MPN domain-containing protein (Chloroflexota): minibinder interface notes

Target, MPN domain-containing protein from Chloroflexota (possibly one domain of it): MEHFTLAPGMAAEIIAHAHAGYPEEVCGIIAGRPEIAVALHRGRNVSPTPRVAYELDVKTLARQIAFEDEGLTLAAIYHSHPAGPETPSPTDVARAFYPESVHIICSLADPRRPSLRGFRIVEGQVQEVGLGGGLASSVQ
Starting design, an 88-residue minibinder: MNSNFSEAEKKEIIDRILDLAGELQAIGHGYPEFDAPRTIAELLALLRKQDLTGAAEALRKIADQLPEEEHPDIIARLERLADIVDEN

In silico complex, binder last:
């Protein structure tokens, strides 16, 4: 199974962001390399229905233009499901326009047990990516 | 092809494109057939690769997709930016 390693404290930051935005979906990006996270940038959810969908603001997405100057890429995109499942929704799959990025989902369906799971989404196909350094990376 | 731009000119062009992309994102919510998230993703990928010819084509495609009666100013700005990029 493919792996993606979060930086120290990054899983906690994603979960903190998800709690801070509850009951709306939150989102953001992670600069890094294909297998390792370097820096997290919280985004703004500009969806007109933010309780059930996310859409990253352009300003946050545009940070990726500068990542190559630092030897980095858009390694991951994350968002939260405040009440939804740990896996991508059909909408998440249909709107996955970053096939080279890991998509990280933070579910707060059980807020006492937040989960983080990673996925590649390429041409409508979903493959799980094992997350290292995450609170829920080994949860069955 | 369009390597005649100075670094300052490239930065200005990119900033104008990003401002427009933010406006397109906001109006795209009212037009289900206009797929703003996909269009923005494609445009950003082209800009990351410095493919200015591809960016000009993408800008013209966006202008063709918008209702002219409702967004004439945005369409004109898209076409002007595409023309600037094509002039090298």
């Amino acid at each position: 199974m493919e792996h993606f390693t979060l930086a120290p404290g990054m899983a906690a930051e994603i979960i903190a962001h998800a709690h801070a935005g509850y009951p709306e979906e939150v989102c953001g990006i992670i600069a890094g390399r294909p297998e390792i996270a370097v820096a997290l940038h919280r985004g703004r959810n500009v969806s007109p229905t933010p309780r059930v969908a996310y859409e990253l603001d352009v300003k946050t997405l545009a940070r990726q233009i500068a990542f190559e100057d630092e030897g980095l890429t858009l390694a991951a995109i994350y968002h939260s499901h405040p009440a939804g499942p740990e896996t991508p929704s059909p909408t998440d799959v249909a709107r996955a326009f970053y096939p080279e990025s890991v998509h990280i989902i933070c579910s707060l369906a059980d807020p006492r047990r937040p989960s983080l799971r990673g996925f590649r989404i390429v041409e409508g196909q979903v493959q799980e990516v094992g997350l290292g350094g995450g609170l829920a990376s080994s949860v069955q | 092809m369009n390597s005649n731009f100075s670094e300052a000119e490239k930065k200005e062009i990119i900033d104008r494109i990003l401002d427009l992309a933010g406006e397109l994102q906001a109006i795209g919510h009212g037009y289900p057939e206009f797929d703003a998230p996909r269009t923005i993703a494609e445009l950003l990928a082209l800009l990351r690769k410095q493919d200015l010819t591809g960016a000009a084509e993408a800008l013209r495609k966006i202008a063709d997709q918008l209702p002219e009666e409702e967004h004439p100013d945005i369409i004109a700005r898209l076409e002007r930016l595409a023309d600037i990029v094509d002039e090298n």

The site on the target combined a helical face (V58, K59, L61, A62, Q64, I65, E68, with R95 from another helix) and nearby loops (V46, P48, E55, L56, D57, F97, Y98). The starting binder covered it with helices 1 and 2. From helix 1, L18 lay against the target's A62 and I65, A21 against V58, and H29 against V46 and P48 while hydrogen bonding to E55. Q25 touched V46, E55 and V58, and its side chain hydrogen bonded to E55 and to the backbone of L56 and V58. From helix 2, P37 and R38 met F97, I40 met V58, A41 met F97 and Y98, L44 met L61 and A62, and L47 met I65. R48 hydrogen bonded to Q64 and formed a salt bridge with E68.

Structures and binding effects here are all computed, not measured: each verdict reflects how a structure prediction model scored the interface. Whether any of these designs binds in reality is unknown. Each step was compared with the template, meaning the best design so far.

1. Step 1 made the replacements L18I + I40V, one on each binding helix. The new version was predicted to bind more tightly than the starting design and became the template. I18 still lay against the target's A62 and I65, and V40 still lay against V58, so the contacts do not explain the gain. Both changes swapped one aliphatic side chain for another, which suits a greasy patch, but the two were made together and neither can be credited alone.

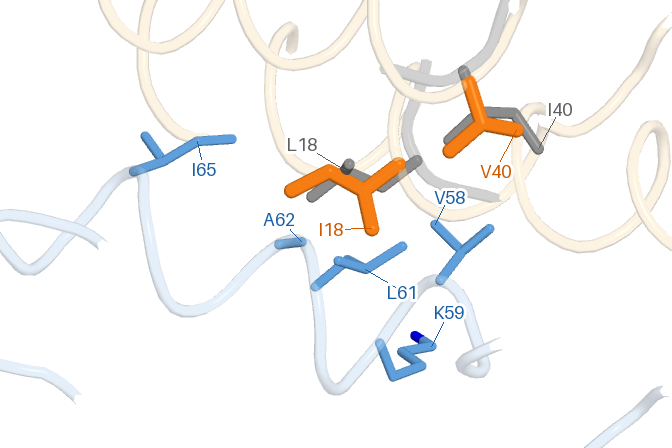
L18I + I40V beside the target's V58, A62 and I65, with the old side chains in gray, the new ones in orange and the target's residues in blue. Only one of the repeated predictions is pictured each time, with dashes for its possible hydrogen bonds; the text goes by what most predictions agree on, which may be fewer bonds.

2. Step 2 made the replacements L44V + L47F, both on helix 2. The result was a far poorer predicted binder, and the template stayed as it was. L44 had covered the target's L61 and A62, whereas V44 reached only I65. F47 lost the steady contact with I65 that L47 had made. Elsewhere, the binder's D35 gained a salt bridge with R95, while A21 lost V58 and H29 lost V46. The bulky aromatic ring at 47 probably fitted poorly against I65, though the shorter V44 may share the blame.

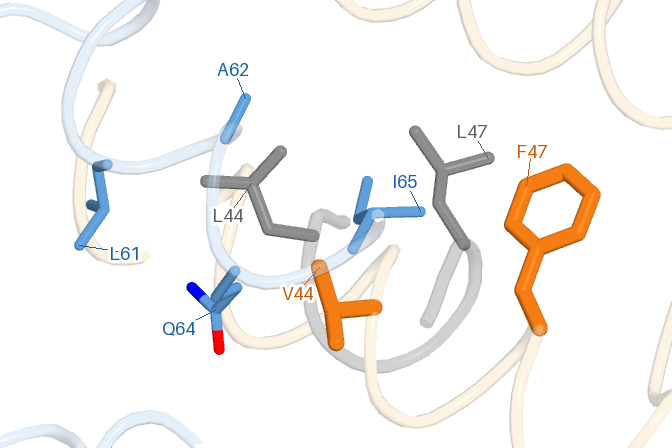
L44V + L47F facing the target's L61, A62, Q64 and I65.

3. Step 3 made the replacements I18V + L44I, one on each helix. Predicted binding was about level with the template, which was kept. V18 held A62 but no longer reached I65, while I44 kept L61 and exchanged A62 for Q64. All four side chains involved are aliphatic, which may be why the modest reshuffling of contacts cost so little.

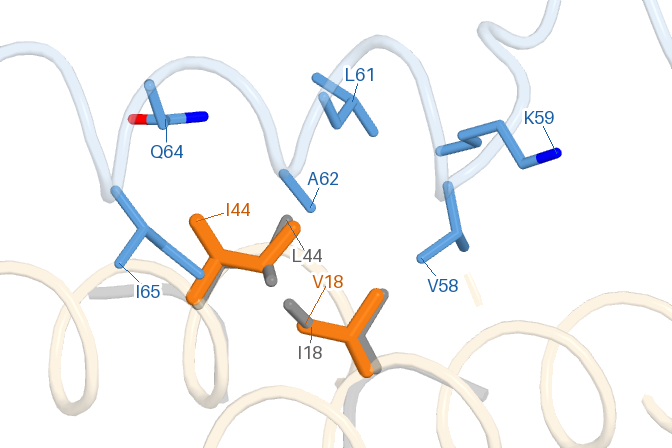
I18V + L44I over the target's L61, A62, Q64 and I65.

4. Step 4 made the replacement I14E, near the start of helix 1. It left predicted binding essentially unchanged, and the template stood. I14 had only grazed the target's I65, and E14 did the same. A charged side chain would normally be a poor partner for isoleucine, but with so little contact at stake there was probably not much to lose.

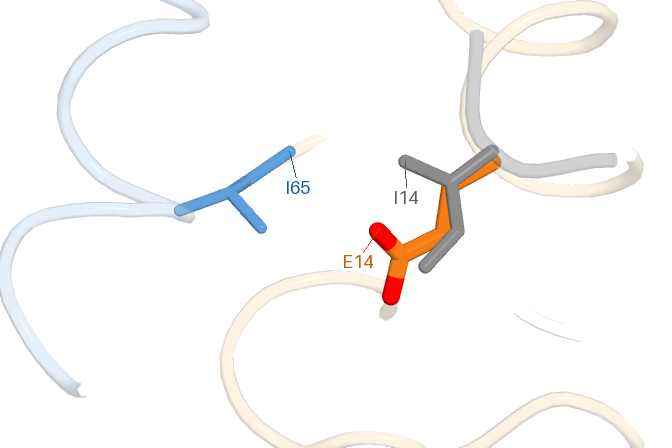
I14E at the edge of the interface, near the target's I65.

5. Step 5 made the replacement P37M, at the start of helix 2. The computed binding hardly moved, so the template was retained. P37 had touched only F97 on the target; the longer, flexible M37 touched E55, R95 and F97. The extra contacts brought no predicted benefit, perhaps because two of the three partners are charged and gain little from a greasy side chain.

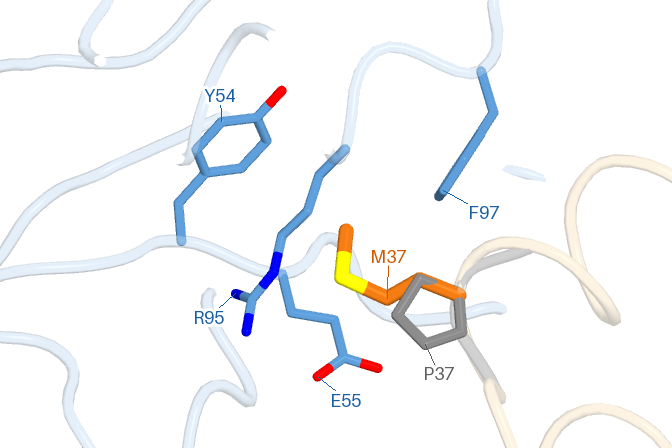
P37M near the target's E55, R95 and F97.

6. Step 6 made the replacement L47M, on helix 2. The variant was predicted to bind about as well as the template, which did not change. M47 lay against the target's I65 just as L47 had. Both side chains are hydrophobic and of similar size, which probably explains the even result.

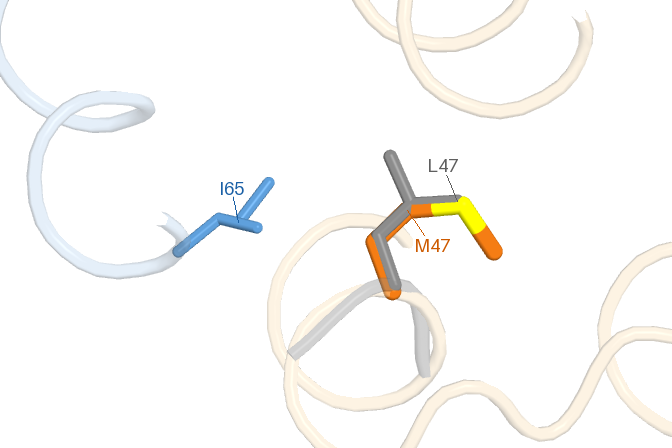
L47M against the target's I65.

7. Step 7 made the replacements V40A + T53D, the first on helix 2 and the second on helix 3. Together they made no real difference to predicted binding, and the template was kept. A40 merely brushed the target's V58, where V40 had rested firmly. Position 53 had no steady target contact before or after. Q25 picked up D57 and P37 picked up E55, which may have offset the smaller side chain at 40.

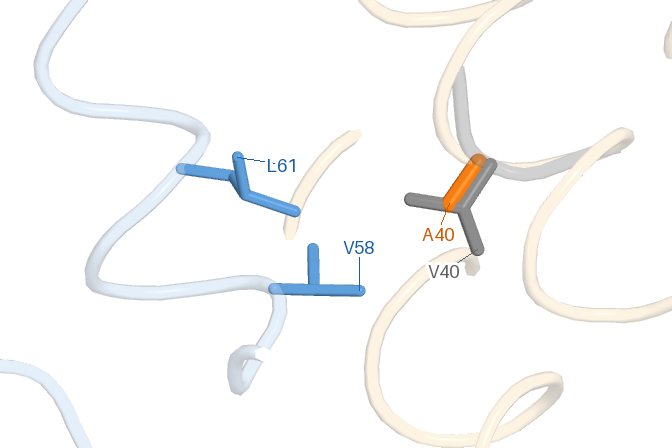
V40A, the helix 2 half of the pair, near the target's V58 and L61.

8. Step 8 made the replacement P37G, at the start of helix 2. This version was predicted to bind more tightly than the template and replaced it. The contacts do not account for the gain: G37 has no side chain and only skimmed the target's F97, which P37 had touched properly. The one contact gained was between R48 and Q64, some way along the helix. Together with step 5, this suggests that filling the space beside F97 from position 37 is not what matters.

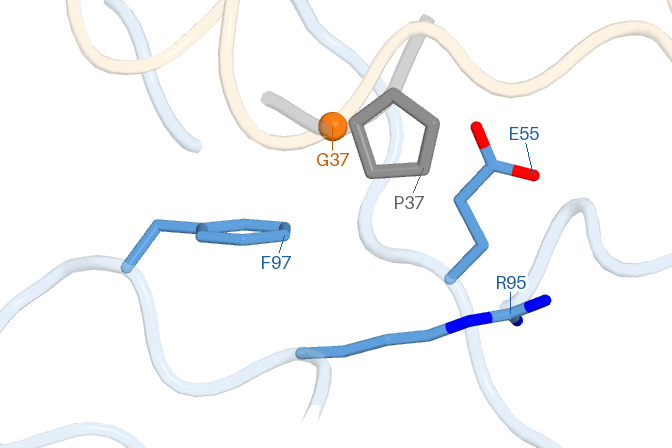
P37G near the target's E55, R95 and F97.

9. Step 9 made the replacements Q25D + L44I, on helices 1 and 2. It was predicted to bind far more weakly, and the template stayed in place. The model no longer placed the binder with any confidence, so the new contacts cannot be read. In the template, Q25 had touched V46, E55, D57 and V58, with side-chain hydrogen bonds to E55 and to the backbone of L56 and V58. An aspartate there would bring negative charge towards the target's E55 and D57, a likely source of repulsion. L44I had been tolerated in step 3, in another pairing, so suspicion falls more on Q25D, but it was not tested alone.

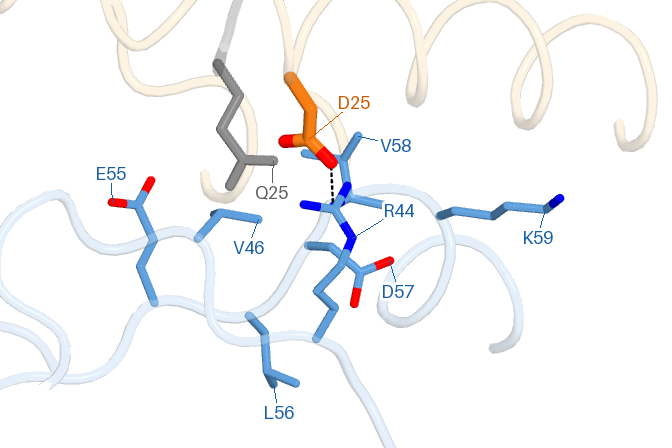
Q25D near the target's V46, E55, L56, D57 and V58.

10. Step 10 made the replacements L47F + R48M, neighbors on helix 2. Predicted binding became far weaker, and the template was not replaced. F47 again had no steady contact with the target's I65. M48 still touched Q64, I65 and E68, but an uncharged side chain cannot keep the salt bridge that R48 had formed with E68. H29 also lost its contacts with V46, and L44 lost A62. The missing charge pair is a plausible part of the cost, though the two changes cannot be separated.

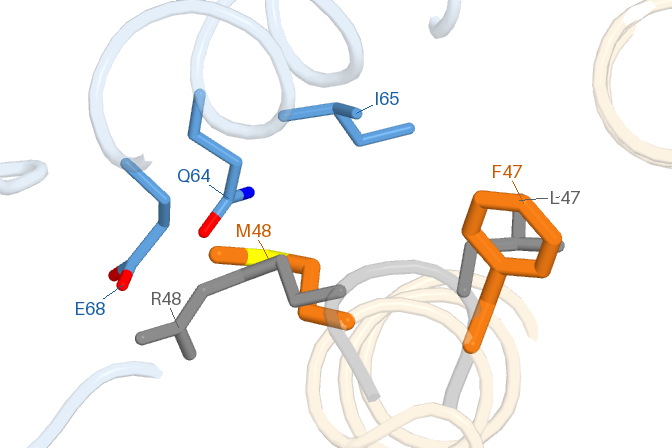
L47F + R48M beside the target's Q64, I65 and E68.

11. Step 11 made the replacements A41R + L44Y, both on helix 2. The pair gave a far poorer predicted binder, and the template was kept. The whole binder shifted on the target. R41 scarcely met Y98, which A41 had touched, and Y44 left L61, A62 and Q64 for I65 and a hydrogen bond to D69. R38 lost F97 as well. Two much larger side chains were probably too bulky for the original fit, and one new hydrogen bond did not make up for it.

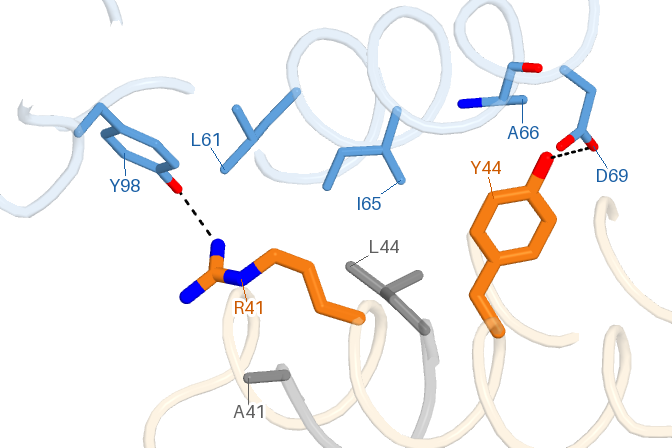
A41R + L44Y near the target's L61, I65, D69 and Y98, with the old binder laid onto the new pose.

12. Step 12 made the replacements A41Y + R48Y, again on helix 2. The double change was predicted to bind more weakly, by a clear but not extreme margin, and the template remained. Y41 kept the target's Y98 and added F97. Y48 kept Q64 and E68 but lost I65 and the salt bridge with E68, while H29 lost V46. As tyrosine carries no positive charge to pair with E68, that loss may outweigh the aromatic contact gained at 41.

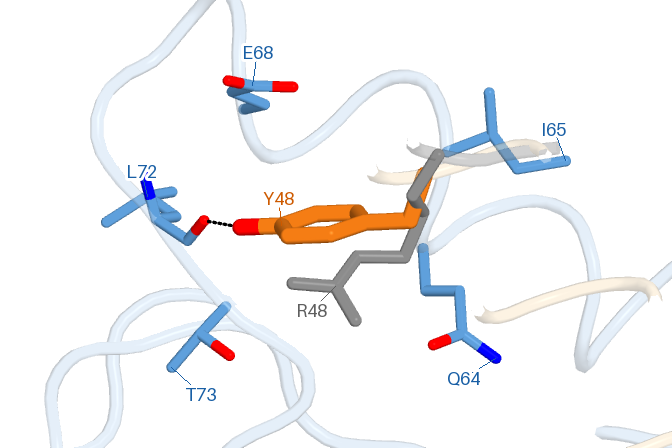
R48Y, one half of the pair, near the target's Q64, I65 and E68.

13. Step 13 made the replacement L47Q, on helix 2. This single change was predicted to weaken binding greatly, and the template was unaffected. Q47 still lay against the target's I65, so contact alone was not enough. H29 lost V46, and R48 lost Q64. The likely reason is polarity: glutamine is a poor match for a greasy isoleucine, whereas methionine in step 6 was accepted.

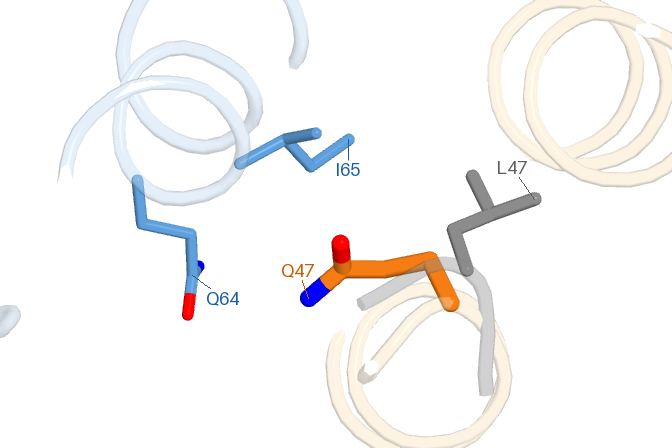
L47Q against the target's I65, with Q64 nearby.

14. Step 14 made the replacements A21E + A41D, on helices 1 and 2. The variant was a far poorer predicted binder, leaving the template in place. The model could not settle on a reliable placement, so no new contacts can be described. In the template, A21 had rested on the target's V58 and A41 on Y98. Placing negative charges against those largely hydrophobic surfaces probably disfavored the complex, but the test does not show which one did more harm.

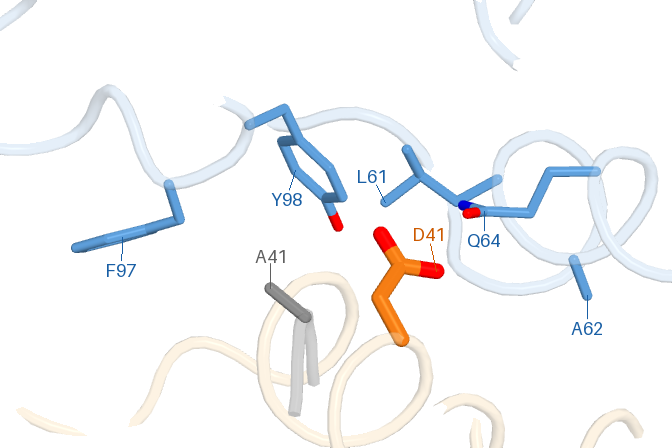
A41D near the target's F97 and Y98, with the variant laid onto the earlier design's pose.

15. Step 15 made the replacement K61R, on helix 3. Predicted binding was practically the same, and the template did not change. Neither K61 nor R61 had a steady contact with the target, although A21's contact with V58 dropped out of the model. Exchanging one positive side chain for another away from the interface would be expected to matter little.

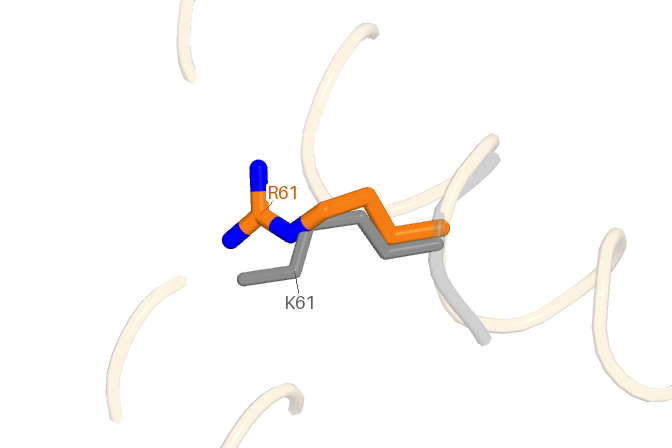
K61R on helix 3, with no target residue close enough to be drawn.

16. Step 16 made the replacements I18Y + L47Y, facing the target from helices 1 and 2. The pair was predicted to bind far more weakly, and the template was kept. Y18 gained contacts, touching V58, L61, A62 and I65 and hydrogen bonding to Q64 and the backbone of L61. Y47, however, lost I65, V40 lost V58, L44 lost L61, and H29 lost its hydrogen bond to V46. The two large rings probably disturbed the close fit between the helices and the target, though their effects cannot be separated.

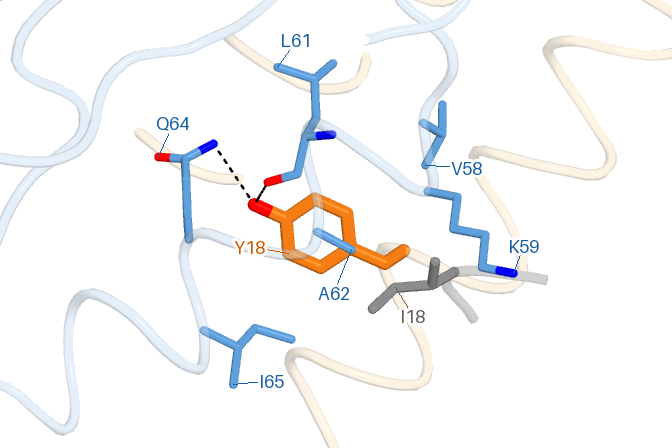
I18Y near the target's V58, L61, A62, Q64 and I65.

The best design overall was the template set in step 8, which carries L18I, I40V and P37G. It is predicted to bind more tightly than the starting design, and the model is confident in its interface.

Final design: MNSNFSEAEKKEIIDRIIDLAGELQAIGHGYPEFDAGRTVAELLALLRKQDLTGAAEALRKIADQLPEEEHPDIIARLERLADIVDEN

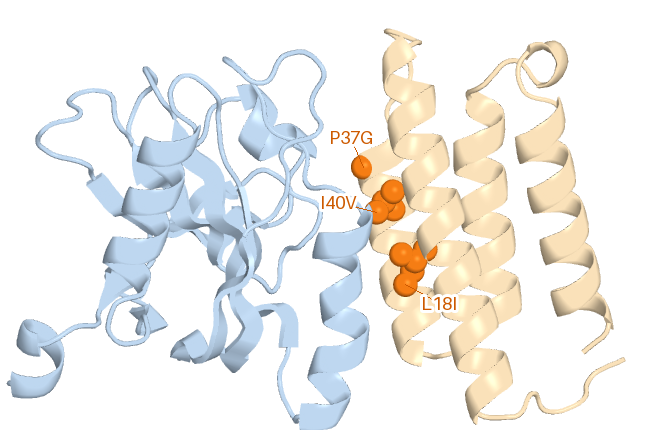
The whole final complex, with the target in pale blue, the binder in pale orange and the side chains that differ from the start as orange spheres.

What this target wants from a binder

The predictions favor an aliphatic ridge over the target's V58, L61, A62 and I65. Position 47 gives the clearest lesson: leucine and methionine both served, glutamine alone was very costly, and phenylalanine and tyrosine lost I65 in every pair that included them. Isoleucine suits position 18, with valine tolerated in a pair. Leucine suits 44, where isoleucine was also tolerated in one pair. At 40, valine is sufficient, and even alanine did no net harm alongside T53D.

The polar positions call for more specific side chains. Q25 bonds to E55 and to the backbone of L56 and V58, and an acid there is best avoided. R48 pairs with E68, and both uncharged substitutes appeared in weaker designs. Each of these changes came with a partner, so the lessons are probable, not proven. H29 was never replaced, but it lost contacts with V46 in several of the weakened designs, so it is worth keeping.

Small residues are the safer choice at 21 and 41. Charged or bulky replacements there appeared only in weaker designs, always in pairs. Glycine is favored at 37 for reasons the contacts do not show. Positions 14, 53 and 61, at the edge or away from the site, offer little to gain or lose in the changes tried.